Target, the bacterial UPF0303 protein TM49_10840: MSEIEEREQKVADEQSRLVFSRFDEEDAWDLGQRLVARALAHGAPVVINIRTPNRTLFHSALPGSAPDNDVWARRKSNVVFHFHRSSYAVELEHRRKGRTIGPELGLDLKDYADHGGSFPVRIKDVGVVAAITVSGLASADDHGLIVAVLESYLDP

Starting nanobody (VHH): EVQLVESGGGLVQPGGSLRLSCAASGFTFKLAEMSWVRQAPGKGLEWVATIYSLLPEIDYVDSVKGRFTISRDNAKKSLYLQMNSLRAEDTAVYYCAKAKDDSSSGGLDYRGQGTLVTVSS

Predicted complex (target, then binder):
């Protein structure tokens, strides 16, 4: 199995396992604070965003981040809402297939980024209701920060 | 400017060991996702191992699991690959690589010039 295929399988497993029974403004606040704490512990210069398609539930621009990170965060979360998959899963599939965001997909590159760091909030038997996004590190680390927090948050 | 300089390659017999080093500069090393990739004669690039900045995870290609160990020293801004139980199929030029971060500059991974490892009787 190639590196990309191994990473794809790992992300697919994460998406199927890290599923919510409920998700509200208190969850978004708590998750946002956990993400901030973890990012600050590493000195990571990231933007953290949790939103639904029409509403921001949490947003924090940590020291060393830049407005470009805010733009990337939105572009990555748009991928989650469009595909109902983490932006890292989409990135890996696109790398494997030689596919890019563009007119062939009916997507504008200014609005979408197939780059890891946005993860779906999926509620069991409902679907994707929000996206958790980190922007500022490499794809795997942006993605992995979210997963690490979700592993702790969802595992009793 | 990102710079990655590999060293430690050489000629070794099957079953032997080598330790590769990569000196990094021009970026905040402790925050970077770092990898080793290799290119065997006449072949394309093959990913070998990745060590992350924020996560304790380490990923290896199946063919090197249990034989190779990737590590980093953030204080020395250095990446390492300890290669044990070397086989002829491990013969390649080994490259240290840094993953791109989120930025408007577009997304090529950075790679050094490589160090040659030859495993031969």
């Amino acid at each position: 199995m190639s590196e990309i295929e191994e990473r794809e399988q790992k992300v697919a497993d994460e998406q199927s396992r890290l599923v919510f029974s409920r998700f509200d403004e208190e969850d978004a606040w708590d998750l946002g604070q956990r993400l901030v704490a973890r990012a600050l512990a590493h000195g990571a210069p990231v933007v953290i965003n949790i939103r639904t398609p029409n509403r921001t539930l949490f947003h924090s621009a940590l020291p060393g981040s830049a407005p470009d990170n805010d733009v990337w965060a939105r572009r990555k979360s748009n991928v989650v809402f469009h595909f109902h998959r983490s932006s890292y899963a989409v990135e890996l599939e696109h790398r494997r297939k030689g596919r890019t965001i563009g007119p062939e997909l009916g997507l504008d590159l200014k609005d979408y980024a197939d780059h890891g760091g946005s993860f779906p909030v999926r509620i069991k038997d409902v679907g994707v209701v929000a996206a958790i996004t980190v922007s500022g590190l490499a794809s795997a680390d942006d993605h992995g920060l979210i997963v690490a927090v979700l592993e702790s948050y969802l595992d009793p | 400017e990102v710079q990655l300089v590999e060293s430690g390659g050489g000629l070794v017999q099957p079953g032997g060991s080598l330790r590769l080093s990569c000196a990094a500069s021009g970026f905040t090393f402790k925050l970077a996702e770092m990898s080793w990739v290799r290119q065997a004669p006449g072949k394309g690039l093959e990913w070998v191992a990745t060590i992350y900045s924020l996560l304790p995870e380490i990923d290896y290609v199946d063919s090197v699991k249990g034989r190779f160990t990737i590590s980093r020293d953030n204080a020395k801004k250095s990446l390492y690959l300890q290669m044990n139980s070397l086989r002829a199929e491990d013969t390649a030029v080994y490259y240290c690589a840094k993953a791109k971060d989120d930025s408007s500059s577009g997304g090529l991974d950075y790679r050094g010039q490589g160090t040659l490892v030859t495993v031969s009787s």

The site centred on the target's G136–A138 loop and the following helix, which carried A140, D141, G144 and L145. Around these lay target H42–P45, a helix bearing R7 and K10, and another bearing D68, W72 and K76. Numbering is sequential along each chain and follows no antibody scheme. All structures and changes in binding were computed, and none was checked by experiment.

## S103W

Mutant: S103W; predicted classification: affinity-reducing. In the starting design, this CDR3 serine only grazed target D68 and W72. The mutant could not be placed reliably on the target, so a poor fit for the bulky indole was only an inference. The starting design remained the current lead.

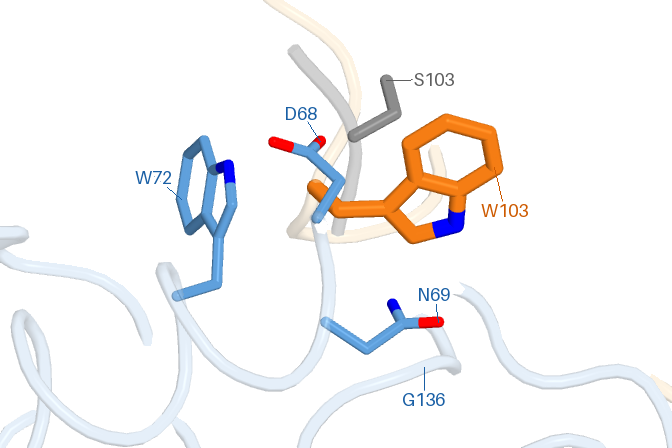
S103W with target D68, N69, W72 and G136; close-ups show the old side chain in gray, the new one in orange and target residues in blue. Only one of the repeated predictions is pictured each time, with dashes for its possible hydrogen bonds; the text counts only contacts that most of the models share.

## L55T and D101R

Binding-wise, the L55T/D101R mutant was predicted to be impaired. L55 in CDR2 had rested against target G144, and D101 in CDR3 against target L137. No dependable model of the new complex emerged. Shortening the leucine or crowding the target loop with arginine could each have been responsible, and both mutations were dropped.

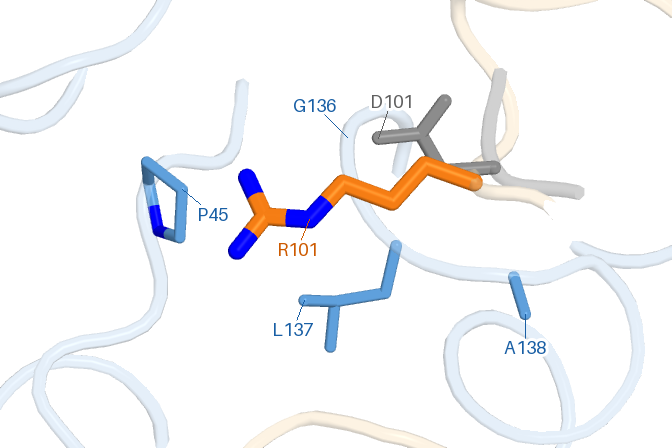
D101R with target P45, G136, L137 and A138.

## S103Q

Consider S103Q, which left predicted binding about the same. Where the CDR3 serine had brushed target D68 and W72, glutamine brushed A66, D68 and N69. A flexible polar side chain apparently fitted here without finding a firm partner. It was not kept.

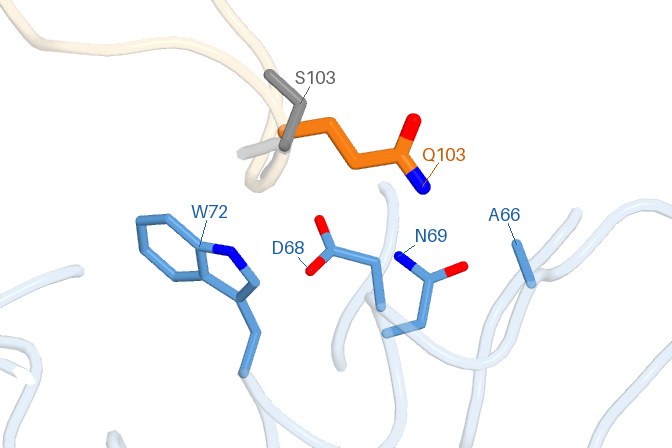
S103Q with target A66, D68, N69 and W72.

## D102L

Relative to the current lead, D102L was expected to bind worse. This CDR3 aspartate had formed a salt bridge with target K76, packed against W72 and S135, and hydrogen-bonded to S135 and the G136 backbone. Its own backbone had paired with that of target L137. The mutant's placement was uncertain, but leucine offers neither charge nor side-chain hydrogen bonds, which probably explained the loss. D102 stayed.

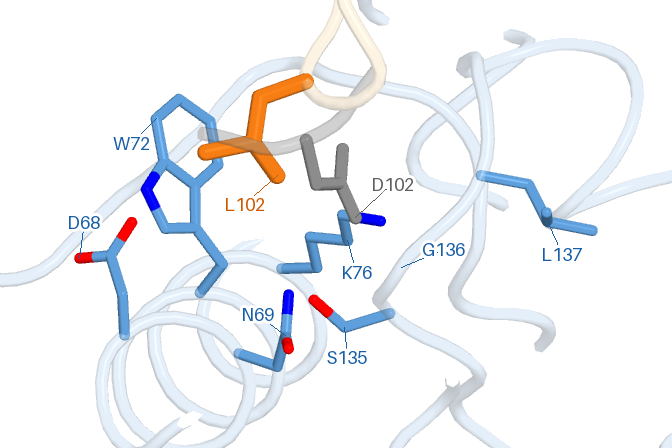
D102L with target W72, K76, S135, G136 and L137.

## T50W

Mutant: T50W; predicted classification: affinity-reducing. T50 in CDR2 had hydrogen-bonded to target R7, and the mutant gave no trustworthy bound structure. Tryptophan may simply have been too large for the space beside that arginine. The current lead kept threonine.

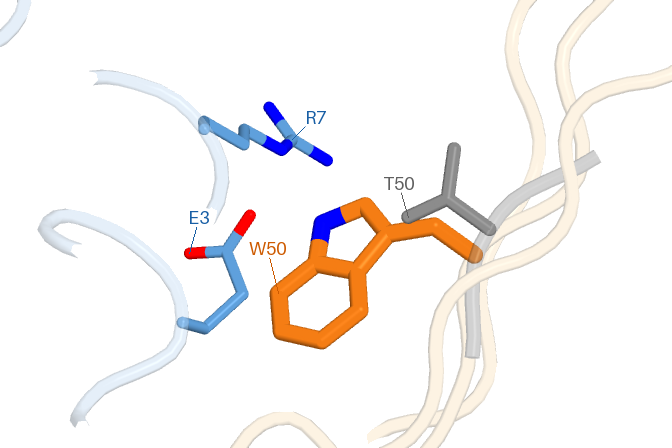
T50W with target E3 and R7.

## K100L and S104F

Binding-wise, the K100L/S104F mutant was modelled as essentially unchanged. Both CDR3 positions stayed peripheral: K100 had skimmed target A138 and S139 and leucine skimmed only A138, while position 104 traded a faint contact with target W72 for one with D68. Binder D102 also lost its hydrogen bond to the target G136 backbone. The added hydrophobic surface seemingly found little to cover, and neither mutation was retained.

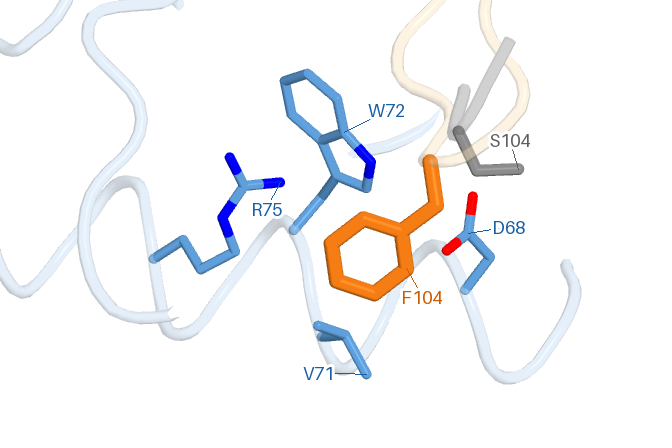
S104F with target D68, V71, W72 and R75.

## E33R

Consider E33R, which greatly worsened predicted binding. E33 in CDR1 had formed a salt bridge with target R7 while lying near the like-charged target D141. No reliable pose was obtained for the mutant. Arginine plausibly brought both excess length and repulsion from target R7, and it was discarded.

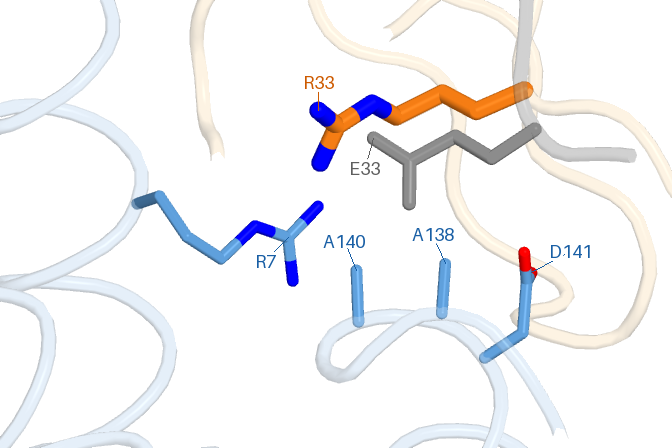
E33R with target R7, A138, A140 and D141.

## S104L

Relative to the current lead, S104L was expected to bind about equally well. The CDR3 serine had hardly reached target W72, whereas leucine packed against target D68 and made a backbone hydrogen bond to it. These extra contacts brought no evident benefit, and serine stayed.

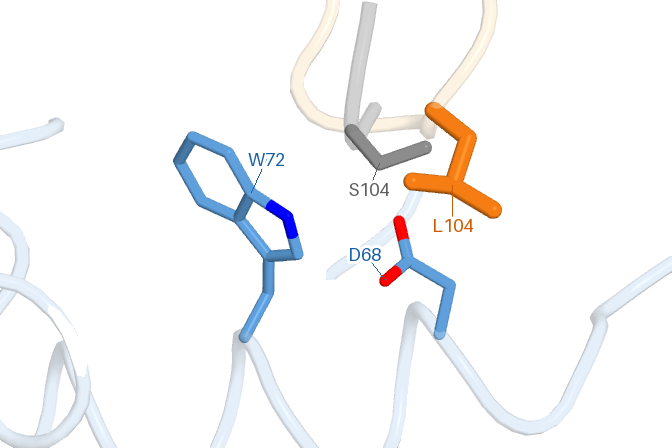
S104L with target D68 and W72.

## E33Y

Mutant: E33Y; predicted classification: strongly affinity-reducing. Tyrosine removed the CDR1 charge that had paired with target R7, and the complex could not be modelled with confidence. Since a neutral ring and a positive arginine both fared very poorly, bulk was a plausible shared cause. E33 was retained.

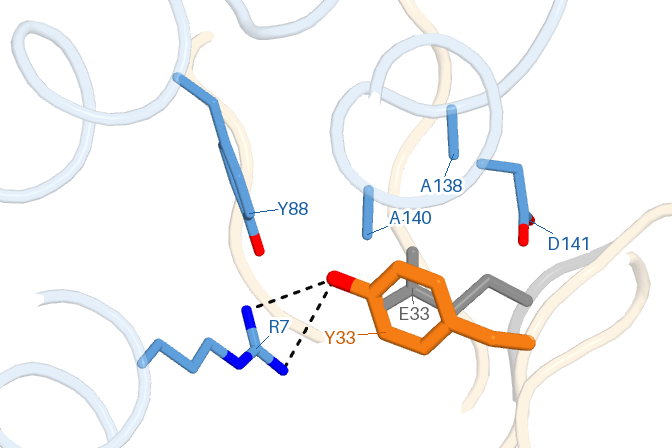
E33Y with target R7, Y88, A138, A140 and D141.

## S53A

Binding-wise, the S53A mutant was predicted to be improved. This CDR2 serine had hydrogen-bonded to target D141 through both backbone and side chain, and alanine kept only the backbone bond. Elsewhere, binder E33 gained packing against target A138, and binder T50 lost its hydrogen bond to target R7.

The contacts alone did not explain the gain. A hydroxyl must shed water to enter an interface, and this one may not have repaid that cost. S53A became the current lead.

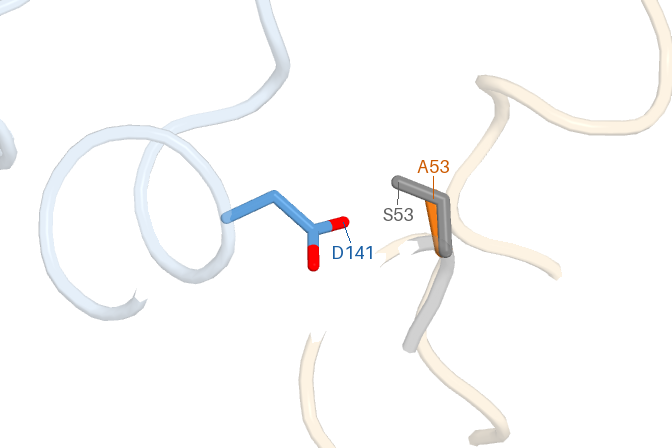
S53A with target D141.

## D101T and S105G

Consider D101T with S105G, which together improved predicted binding. In CDR3, D101 had packed only against target L137, whereas threonine covered G136 as well. S105 had lacked a steady partner, and glycine lightly touched target W72. An uncharged, branched residue may have suited the nonpolar target loop, and glycine may have eased the CDR3 backbone into place, but their effects were not separated. Both joined S53A in the current lead.

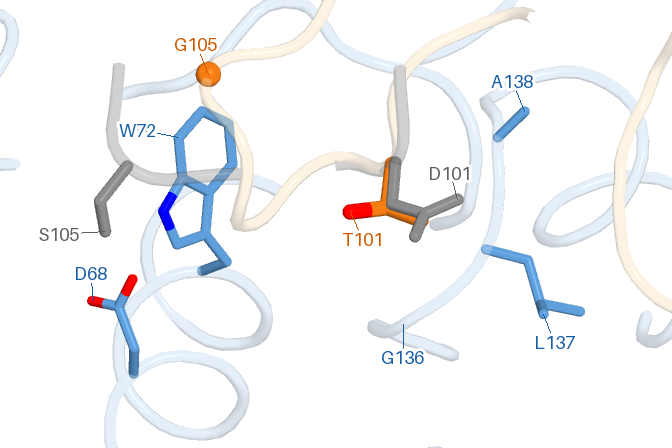
D101T and S105G with target D68, W72, G136, L137 and A138.

## E57D

Relative to the current lead, E57D was expected to bind much the same. E57 in CDR2 by now formed salt bridges with target R7 and K10, and the shorter aspartate reached only K10. This suggested that the bridge to target R7 added little, as is common for exposed ion pairs. Glutamate stayed.

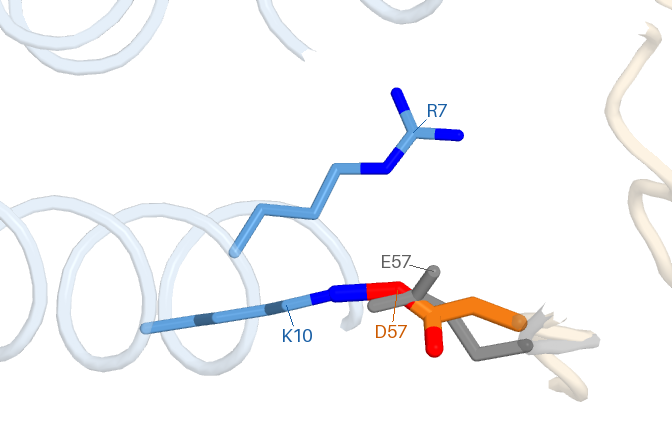
E57D with target R7 and K10.

## E33L and Y52P

Mutant: E33L/Y52P; predicted classification: affinity-neutral. In the current lead, binder E33 no longer bridged to target R7. Leucine preserved its packing against target A138 and removed a negative charge near target D141.

In CDR2, Y52 had hydrogen-bonded to target R7 and packed against R7 and A140, whereas proline merely grazed target D141. Binder L31 and L55 also lost packing against target L137 and A140, respectively. Relief of repulsion may have offset these losses, or neither mutation may have mattered much. The pair was not carried forward.

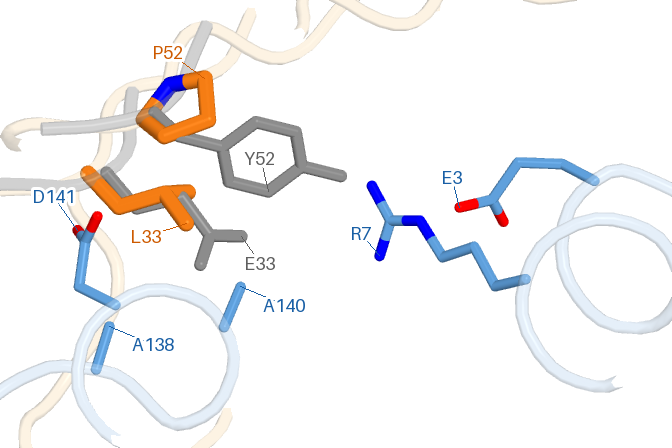
E33L and Y52P with target R7, A138, A140 and D141.

## D102N

Binding-wise, the D102N mutant was modelled as impaired. Asparagine still packed against target W72 and hydrogen-bonded to S135 and the G136 backbone. It added hydrogen bonds to target N69 and W72, and the binder G105 backbone gained one to target H115.

However, the salt bridge with target K76 disappeared, along with the backbone pairing to L137 and packing against H115 and S135. Because asparagine is nearly the same shape as aspartate, the charge seemed valuable even with target D142 nearby. D102 was kept.

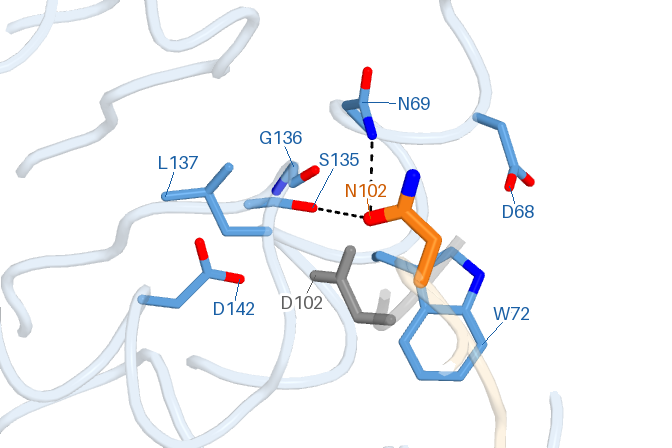
D102N with target N69, W72, S135, G136, L137 and D142.

## L31T and D102W

Consider L31T with D102W, which sharply worsened predicted binding. L31 in CDR1 had lain against target H42, A44 and L137, while binder D102 had held its polar network around target K76 and S135. The mutant had no convincing bound arrangement. Losing the aspartate probably contributed, given the other mutants there, but the shares of tryptophan's bulk and of L31T were unknown. Neither mutation was adopted.

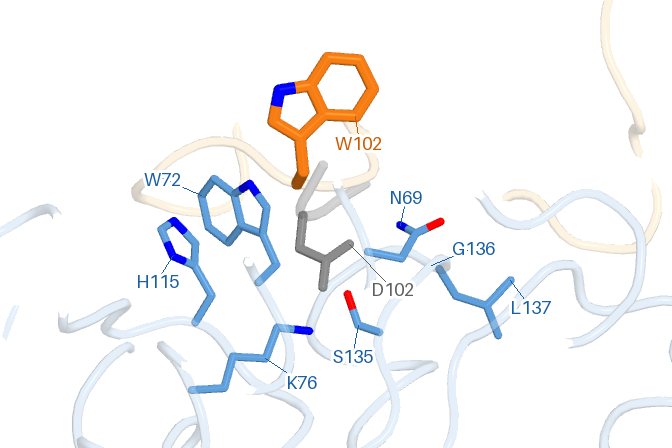
D102W with target W72, K76, H115, S135, G136 and L137.

## L54F

Relative to the current lead, L54F was expected to bind better. The CDR2 leucine had packed against target H42, D141 and L145. Phenylalanine kept these contacts and the backbone hydrogen bond to D141, and also reached target L137 and G144. The backbones of binder L55 and G105 gained hydrogen bonds to target D141 and H115, respectively, while binder Y52 lost its bond to target R7. The broader ring probably filled this largely nonpolar patch more completely, and it was kept.

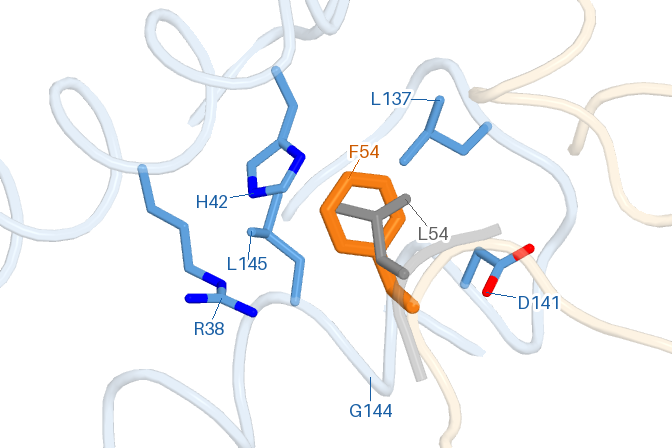
L54F with target H42, L137, D141, G144 and L145.

## The best design and what the target favored

The best design combined S53A, L54F, D101T and S105G, and was predicted to bind far better than the starting nanobody.

Final sequence: EVQLVESGGGLVQPGGSLRLSCAASGFTFKLAEMSWVRQAPGKGLEWVATIYAFLPEIDYVDSVKGRFTISRDNAKKSLYLQMNSLRAEDTAVYYCAKAKTDSSGGGLDYRGQGTLVTVSS

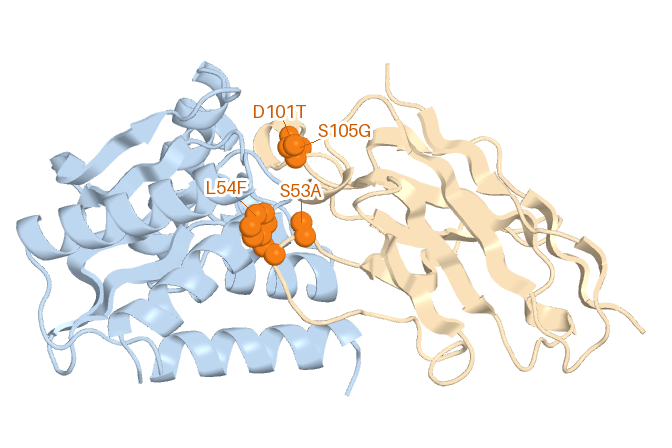
The whole final complex, with the target in pale blue, the binder in pale orange and side chains that differ from the start as orange spheres.

In the binder's CDR3, the predictions favored aspartate at 102, engaging target K76 and S135–L137. Threonine at 101 and glycine at 105 were favored as a pair. In CDR2, they favored a small nonpolar alanine at 53 and an aromatic ring at 54, with the backbone of 53–55 hydrogen-bonding to target D141. In the final model, binder L31 added hydrophobic packing near target H42, and binder E57 and D59 faced the basic R7/K10 patch. Either acid served at 57.

The predictions argued against replacing binder D102, even with asparagine, against arginine or tyrosine at 33, and against tryptophan at 50 or 103. L55T with D101R was also unfavorable, and hydrophobic residues at the peripheral positions 100 and 104 offered no computed advantage.